# A nanobody against the loop surface of GrlR

A site made of loops poses a mixed chemical problem: exposed leucine and phenylalanine side chains lie among amides, charges and free backbone groups. A binder must cover the greasy parts without stranding polar groups that give up their water. Here the target is GrlR, a negative regulator of type III secretion from Propionispora, and the binder is a nanobody. Structures and binding effects alike are computed predictions, not measurements.

Target sequence: MSKSIWSFQFRTKNLSFGAGTAVLDGDQLIGGDASFYHVGKLSFENDAITGSVCVNKHGTGPSFFGAIHSYTLSLTGHRKEDQMTLSGYMVENPLLKITMELTKILDLE

Starting nanobody: EVQLVESGGGVVQPGGSLRLSCVASRIIGRIDLMAWYRQTPGNQRDWLATIDSKGDTAYADSVKGRFTVSRDNAKNTVYLQMNSLRPEDTALYYCRDLDYGYWGQGTLVTVSS

The two are predicted to dock like this:
Amino acid sequence: MSKSIWSFQFRTKNLSFGAGTAVLDGDQLIGGDASFYHVGKLSFENDAITGSVCVNKHGTGPSFFGAIHSYTLSLTGHRKEDQMTLSGYMVENPLLKITMELTKILDLE
Amino acid sequence: EVQLVESGGGVVQPGGSLRLSCVASRIIGRIDLMAWYRQTPGNQRDWLATIDSKGDTAYADSVKGRFTVSRDNAKNTVYLQMNSLRPEDTALYYCRDLDYGYWGQGTLVTVSS
Repeated sequence: MSKSIWSFQFRTKNLSFGAGTAVLDGDQLIGGDASFYHVGKLSFENDAITGSVCVNKHGTGPSFFGAIHSYTLSLTGHRKEDQMTLSGYMVENPLLKITMELTKILDLE
Repeated sequence: EVQLVESGGGVVQPGGSLRLSCVASRIIGRIDLMAWYRQTPGNQRDWLATIDSKGDTAYADSVKGRFTVSRDNAKNTVYLQMNSLRPEDTALYYCRDLDYGYWGQGTLVTVSS
């Protein structure tokens, strides 16, 4: 139904480690950067968000997390206007806290 | 400027043990989220274990039960105790500060008879 294009940035506590674009198509978030693509599902309850994002390597460059081909992020957060701020952790290494910040670029149809 | 220096690598027989150390120097605060990785020739670095400032740990399946990560906050030091070593554990071992992305220079572990 509704589709929109977003810019995104992944961050650890003190470092940005990935940035690119994604399409939000209903509850499905699909996007990527030069090294990884992601496919995720976001559930919206008013402004509250919960989500699961699977990230997969498609490039040959180095990964910030080492020799990892895929990982899963468990995220929660909120939306406000043209912004979504999601935070959570990598399921495979749950001590690693990650944020994903998204800013809407445009609405499609 | 934070510098991470690994030590304790060496040559050991299969079934043996080694303890690696990673000392953080040139740091004003204390280290928080730290990890151990290893690298074999021609491959990217593999994650092994993570430890946070509270001492909570996580391990890759390949080393769970054989390797133990620990820390001494007073010394800004993280340790990797490696037991029941196998030839496939031969690698260059790195510590890493996951909050800032710094790597150490690595310490070589060779497991051979």

Numbering is sequential along each chain and follows no antibody scheme. In the starting model, the nanobody's CDR1 and CDR2 meet the target's N93–L96 loop, CDR3 reaches target K13, N14 and F64, and the framework lies along target F65 and A67. Every swap is in the nanobody, and each mutant is built on and compared with the current lead, initially the starting design.

## CDR2 and the target's N93–L96 loop

T57I replaces a CDR2 threonine that only grazes target L95. Computed binding is essentially unchanged, and the swap is not kept. Isoleucine stays just as marginal, so its extra hydrophobic surface probably has little to cover.

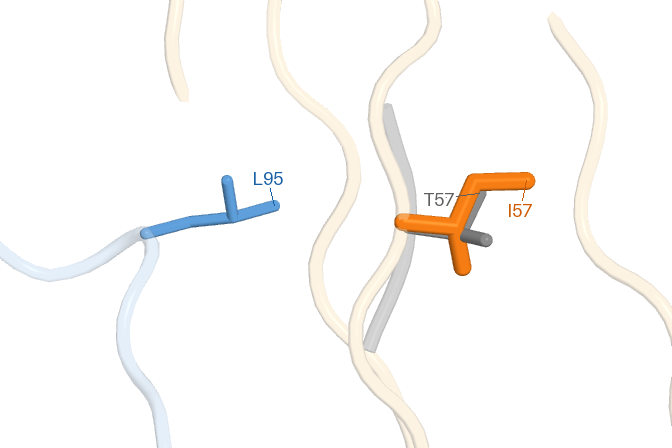
T57I beside target L95, with the old side chain in gray, the new one in orange and the target in blue. Each close-up shows one of several predicted models, with close polar atoms joined by dashes; a bond that most other predictions lack is treated as absent in the text.

T50Y alters a CDR2 threonine that hydrogen-bonds to target N93 and rests against target L95. The mutant is predicted to bind more weakly and is set aside. Tyrosine touches target N93 and L96 but loses the hydrogen bond, and framework Q44 leaves target A67. New CDR3 backbone bonds to target T12 and N14 do not compensate, which suggests that the small hydroxyl side chain fits better.

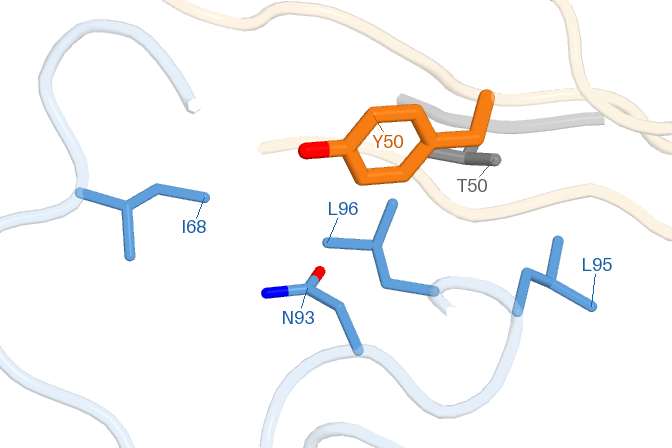
T50Y with target I68, N93, L95 and L96.

A58Y enlarges a CDR2 alanine whose contact is with target L95. The predicted effect is positive, and this mutant becomes the current lead. Tyrosine extends across target N93, P94 and L95, although framework Y37 loses its nonpolar contact with target F65. A flat ring suits proline and leucine surfaces, and the wider coverage likely explains the gain.

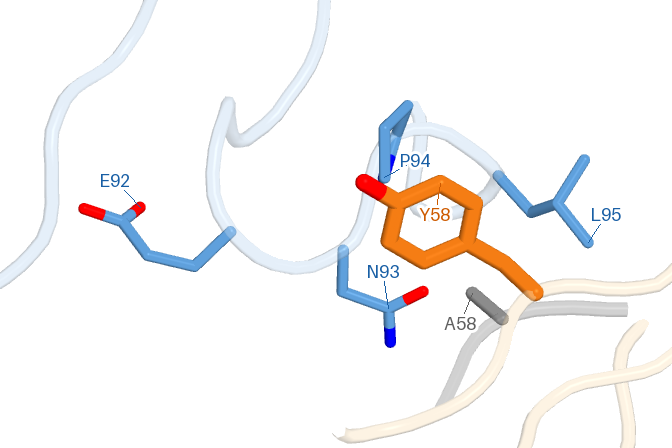
A58Y with target E92, N93, P94 and L95.

D56V removes a CDR2 aspartate at the fringe of target L95. Computed binding goes down, so the aspartate stays. Valine actually makes fuller contact with the leucine, leaving the loss unexplained by contacts; its branched side chain may suit the loop's backbone poorly.

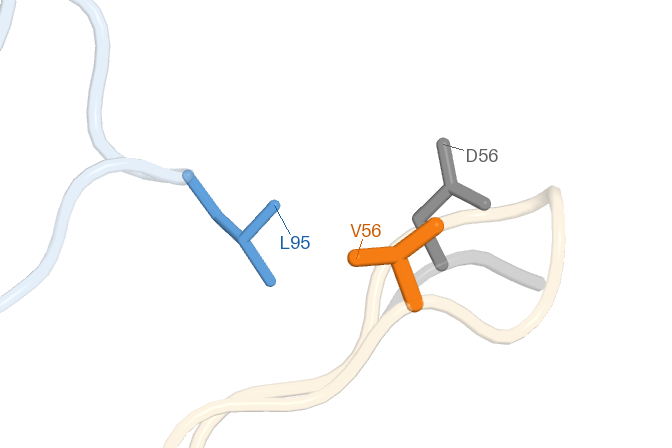
D56V beside target L95.

## The CDR3 and CDR2 edges

Y100D exchanges a CDR3 tyrosine lying against target N14. The swap is predicted to strengthen binding and joins Y58 in the current lead. Aspartate keeps the contact and adds a hydrogen bond to N14. The target's amide is plausibly better served by a compact acceptor than by a ring.

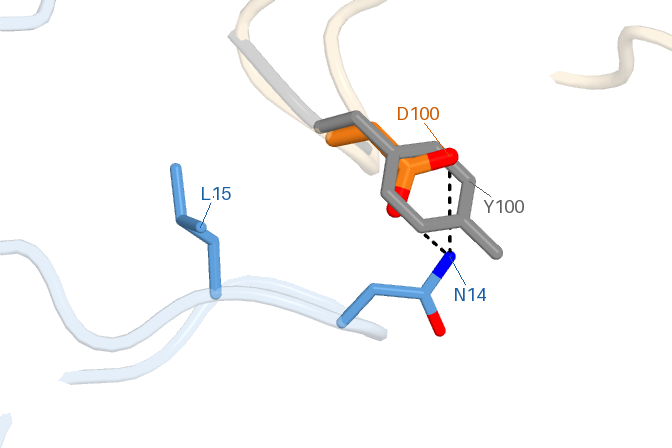
Y100D with target N14 and L15.

D56N neutralizes the CDR2 aspartate, which in the current lead now sits against target L95. The predicted effect is neutral, and the lead is unchanged. Asparagine makes the same contact with a similar shape, so the charge appears unimportant.

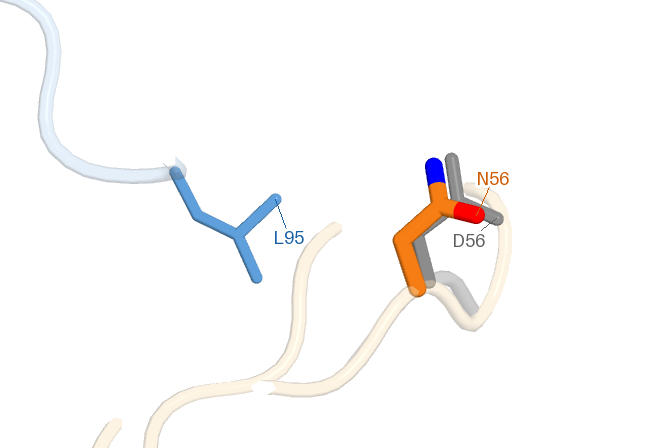
D56N beside target L95.

## CDR1 and the neighboring loops

The next mutant combines L33N, T50R and D99E. In the current lead, L33 of CDR1 covers target L95 and L96, T50 bonds to target N93, and D99 of CDR3 touches target K13 while making backbone-mediated hydrogen bonds with target T12 and N14. The combination is expected to reduce affinity sharply and is dropped. No reliable bound arrangement emerges. Lost hydrophobic cover and crowding by arginine are both plausible, but no single swap can be blamed.

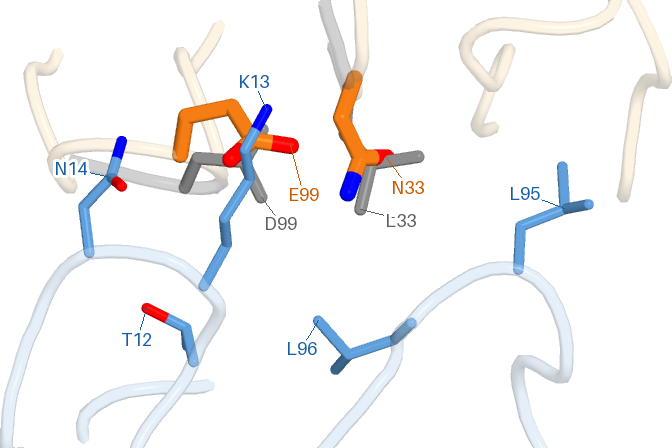
D99E and L33N, laid onto the earlier design's pose, with target T12, K13, N14, L95 and L96.

L33D changes only the CDR1 leucine over target L95 and L96. Computed binding falls steeply, and the mutant is discarded. The model again cannot place the nanobody with confidence. A carboxylate facing these leucines would probably shed water without finding a polar partner.

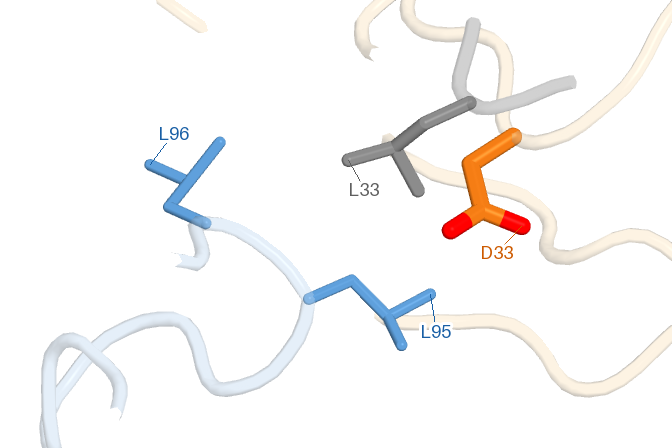
L33D with target L95 and L96.

D52N, which alters a CDR2 residue skimming target L95, comes with the reversions Y58A and D100Y. These remove the ring over target N93–L95 and the aspartate bonded to target N14. The predicted effect is strongly negative, so the lead stands. N52 remains peripheral, A58 reaches only target L95, and Y100 touches target N14 without the hydrogen bond. The salt bridge from nanobody D32 to target K13 and the D99 bond to target T12 also disappear. Undoing earlier gains likely accounts for much of the loss, though D52N is not tested separately.

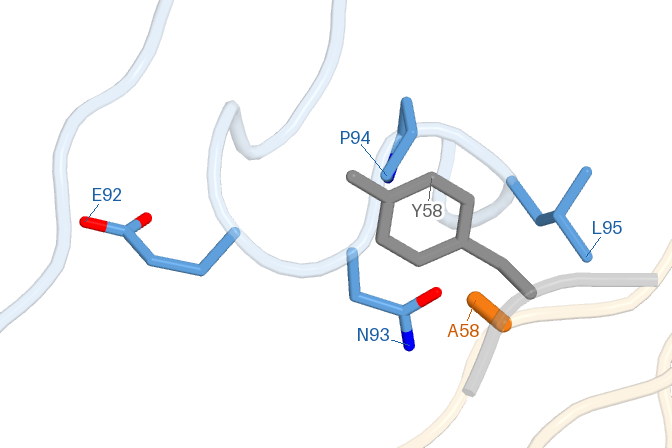
Y58A with target E92, N93, P94 and L95.

## Contacts at target F64 and P94

R96H shortens a CDR3 arginine that hydrogen-bonds to the backbone of target F64 and lies against that residue. This swap is predicted to weaken binding and is not adopted. Histidine retains the bond but loses the nonpolar contact. Elsewhere, nanobody Y37 gains a bond to the target F65 backbone, while nanobody T50 and W103 settle against target N93 and G66, respectively. The net loss suggests that arginine's long side chain contributes beyond its hydrogen bond.

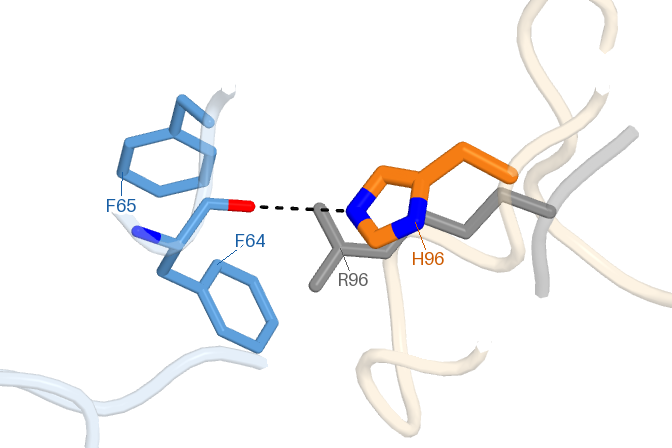
R96H with target F64 and F65.

Y58F strips the hydroxyl from the CDR2 ring spanning target N93, P94 and L95. Predicted affinity holds about level, and tyrosine is retained. Phenylalanine covers the same residues, pointing to the ring as the useful part.

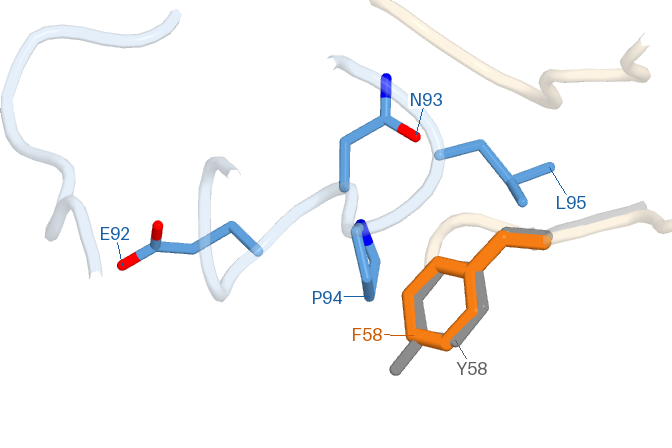
Y58F with target E92, N93, P94 and L95.

## Around target L95 and L96

L33E, D52P and D99P together replace the leucine over target L95 and L96, the aspartate near target L95, and the aspartate alongside target T12–N14. The mutant is predicted to bind far more weakly and goes no further. Its position on the target is uncertain. Glutamate may incur the same penalty as aspartate at 33, while proline lacks a backbone NH and could distort either loop; these effects cannot be separated.

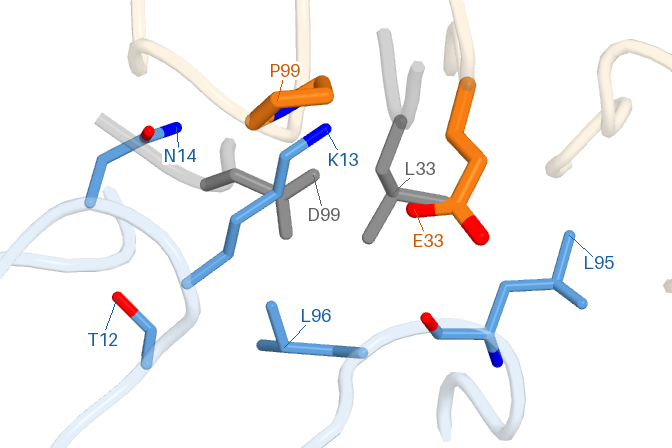
D99P and L33E with target T12, K13, N14, L95 and L96.

Another mutant carries L33M, T50F and I51G, changing the leucine over target L95 and L96, the threonine bonded to target N93, and a CDR2 isoleucine that brushes target L95. Computed binding drops substantially, and none of the swaps is kept. Methionine shifts to target T12, L96 and K97, phenylalanine meets target N93 and L96 without a hydrogen bond, and glycine makes no lasting contact. Nanobody Y58 and L98 gain bonds with target E92 and T12, respectively, but the D32 salt bridge and the Q44 contact with target A67 are lost. The pattern resembles T50Y, although methionine or a loosened CDR2 could also contribute.

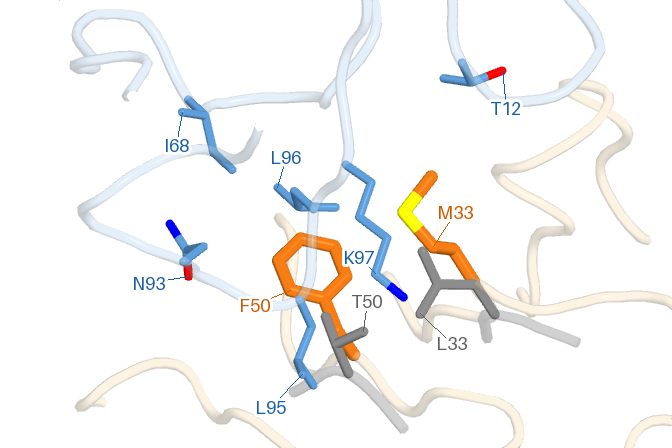
L33M and T50F with target T12, I68, N93, L95, L96 and K97.

D56G deletes the CDR2 side chain resting on target L95. The predicted effect is negative, and the lead keeps its aspartate. Glycine hardly reaches the leucine. Since valine also fares worse while asparagine is neutral, this position seems to prefer an aspartate-like shape and polarity over contact alone.

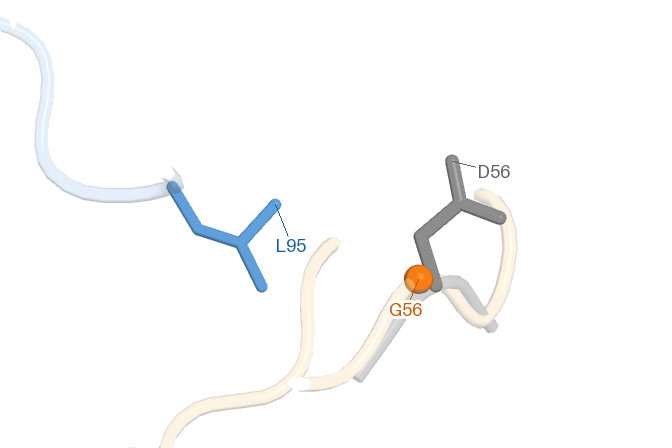
D56G beside target L95.

D56I, R96P and D100A jointly replace the nanobody's contacts with target L95, F64 and N14, respectively. A large fall in affinity is expected, and the mutant is rejected. No dependable complex is modelled. Proline and alanine cannot supply the side-chain hydrogen bonds of the residues they replace, and isoleucine is branched like valine, but each swap's share is unknown.

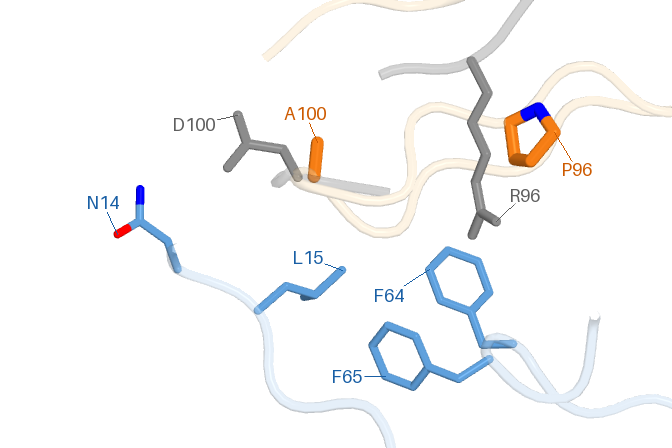
D100A and R96P with target N14, L15, F64 and F65.

L33V, D56N and L98I change the leucine over target L95 and L96, the aspartate against target L95, and a CDR3 leucine against target L96. This mutant is predicted to bind more tightly and becomes the current lead, carrying all of these swaps. Valine touches the target's leucines only lightly, N56 and I98 preserve their predecessors' contacts, and framework Y37 gains a hydrogen bond to the target F65 backbone. D56N is neutral alone, so the hydrophobic swaps may let the interface settle better, but no individual swap can take the credit.

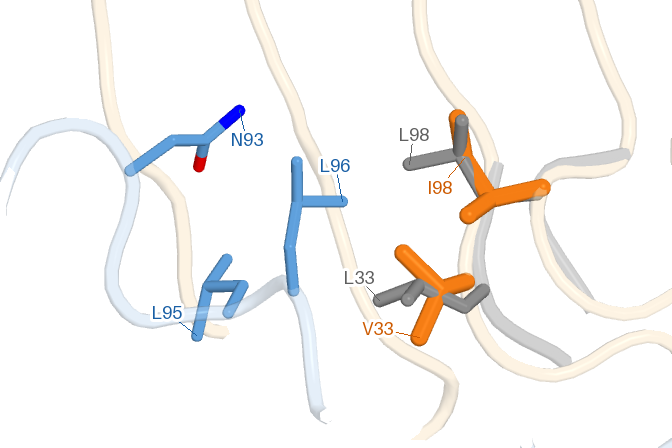
L98I and L33V with target N93, L95 and L96.

## CDR3 beside target T12 and K13

D99F replaces an aspartate that now lies against target T12 and K13 and makes a backbone-mediated hydrogen bond with T12. The swap is predicted to weaken binding greatly and is not carried forward. With no trustworthy complex to inspect, the cause is uncertain. A bulky, uncharged ring may fit poorly beside the target's lysine or disturb the CDR3 backbone.

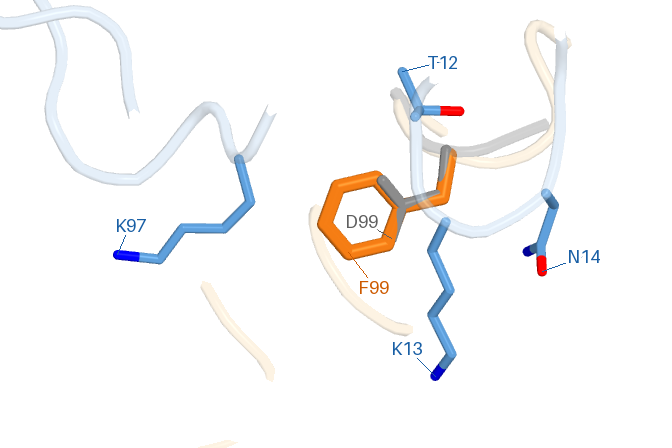
D99F with target T12, K13, N14 and K97.

## The assembled interface

The best design overall carries L33V, D56N, A58Y, L98I and Y100D. It is predicted to bind far more tightly than the starting nanobody, and its interface is modelled with confidence.

Final nanobody: EVQLVESGGGVVQPGGSLRLSCVASRIIGRIDVMAWYRQTPGNQRDWLATIDSKGNTYYADSVKGRFTVSRDNAKNTVYLQMNSLRPEDTALYYCRDIDDGYWGQGTLVTVSS

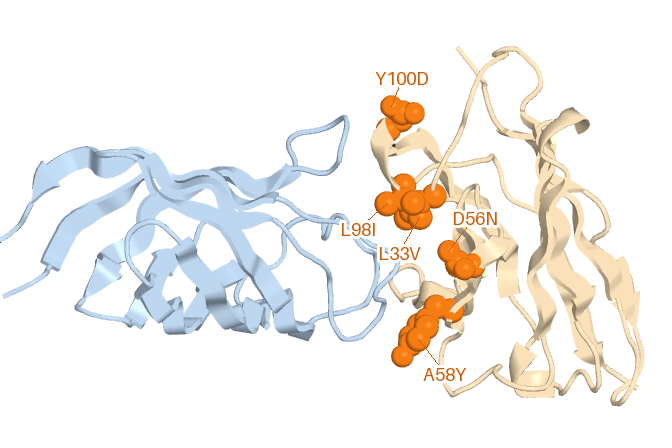
The final complex, with the target in pale blue, the nanobody in pale orange and side chains that differ from the start as orange spheres.

Over the target's N93–L96 loop, the predictions favor an aromatic ring at nanobody position 58, threonine at 50 to bond with target N93, and aspartate or asparagine at 56. Aliphatic side chains at 33 and 98 suit the target's leucines. Along target T12–N14, the favored residues are aspartates at nanobody positions 99 and 100. Arginine at nanobody position 96 engages both the backbone and the nonpolar surface of target F64, while the unvaried framework residues Y37, Q44, R45 and W47 hold target F65, A67 and N93.

The predictions disfavor acidic residues at 33, bulky rings at 50, phenylalanine at 99, histidine at 96, and valine or glycine at 56. Overall, they favor added hydrophobic surface where it extends coverage of the target's proline and leucine patch, with compact polar groups kept wherever the target offers a hydrogen bond.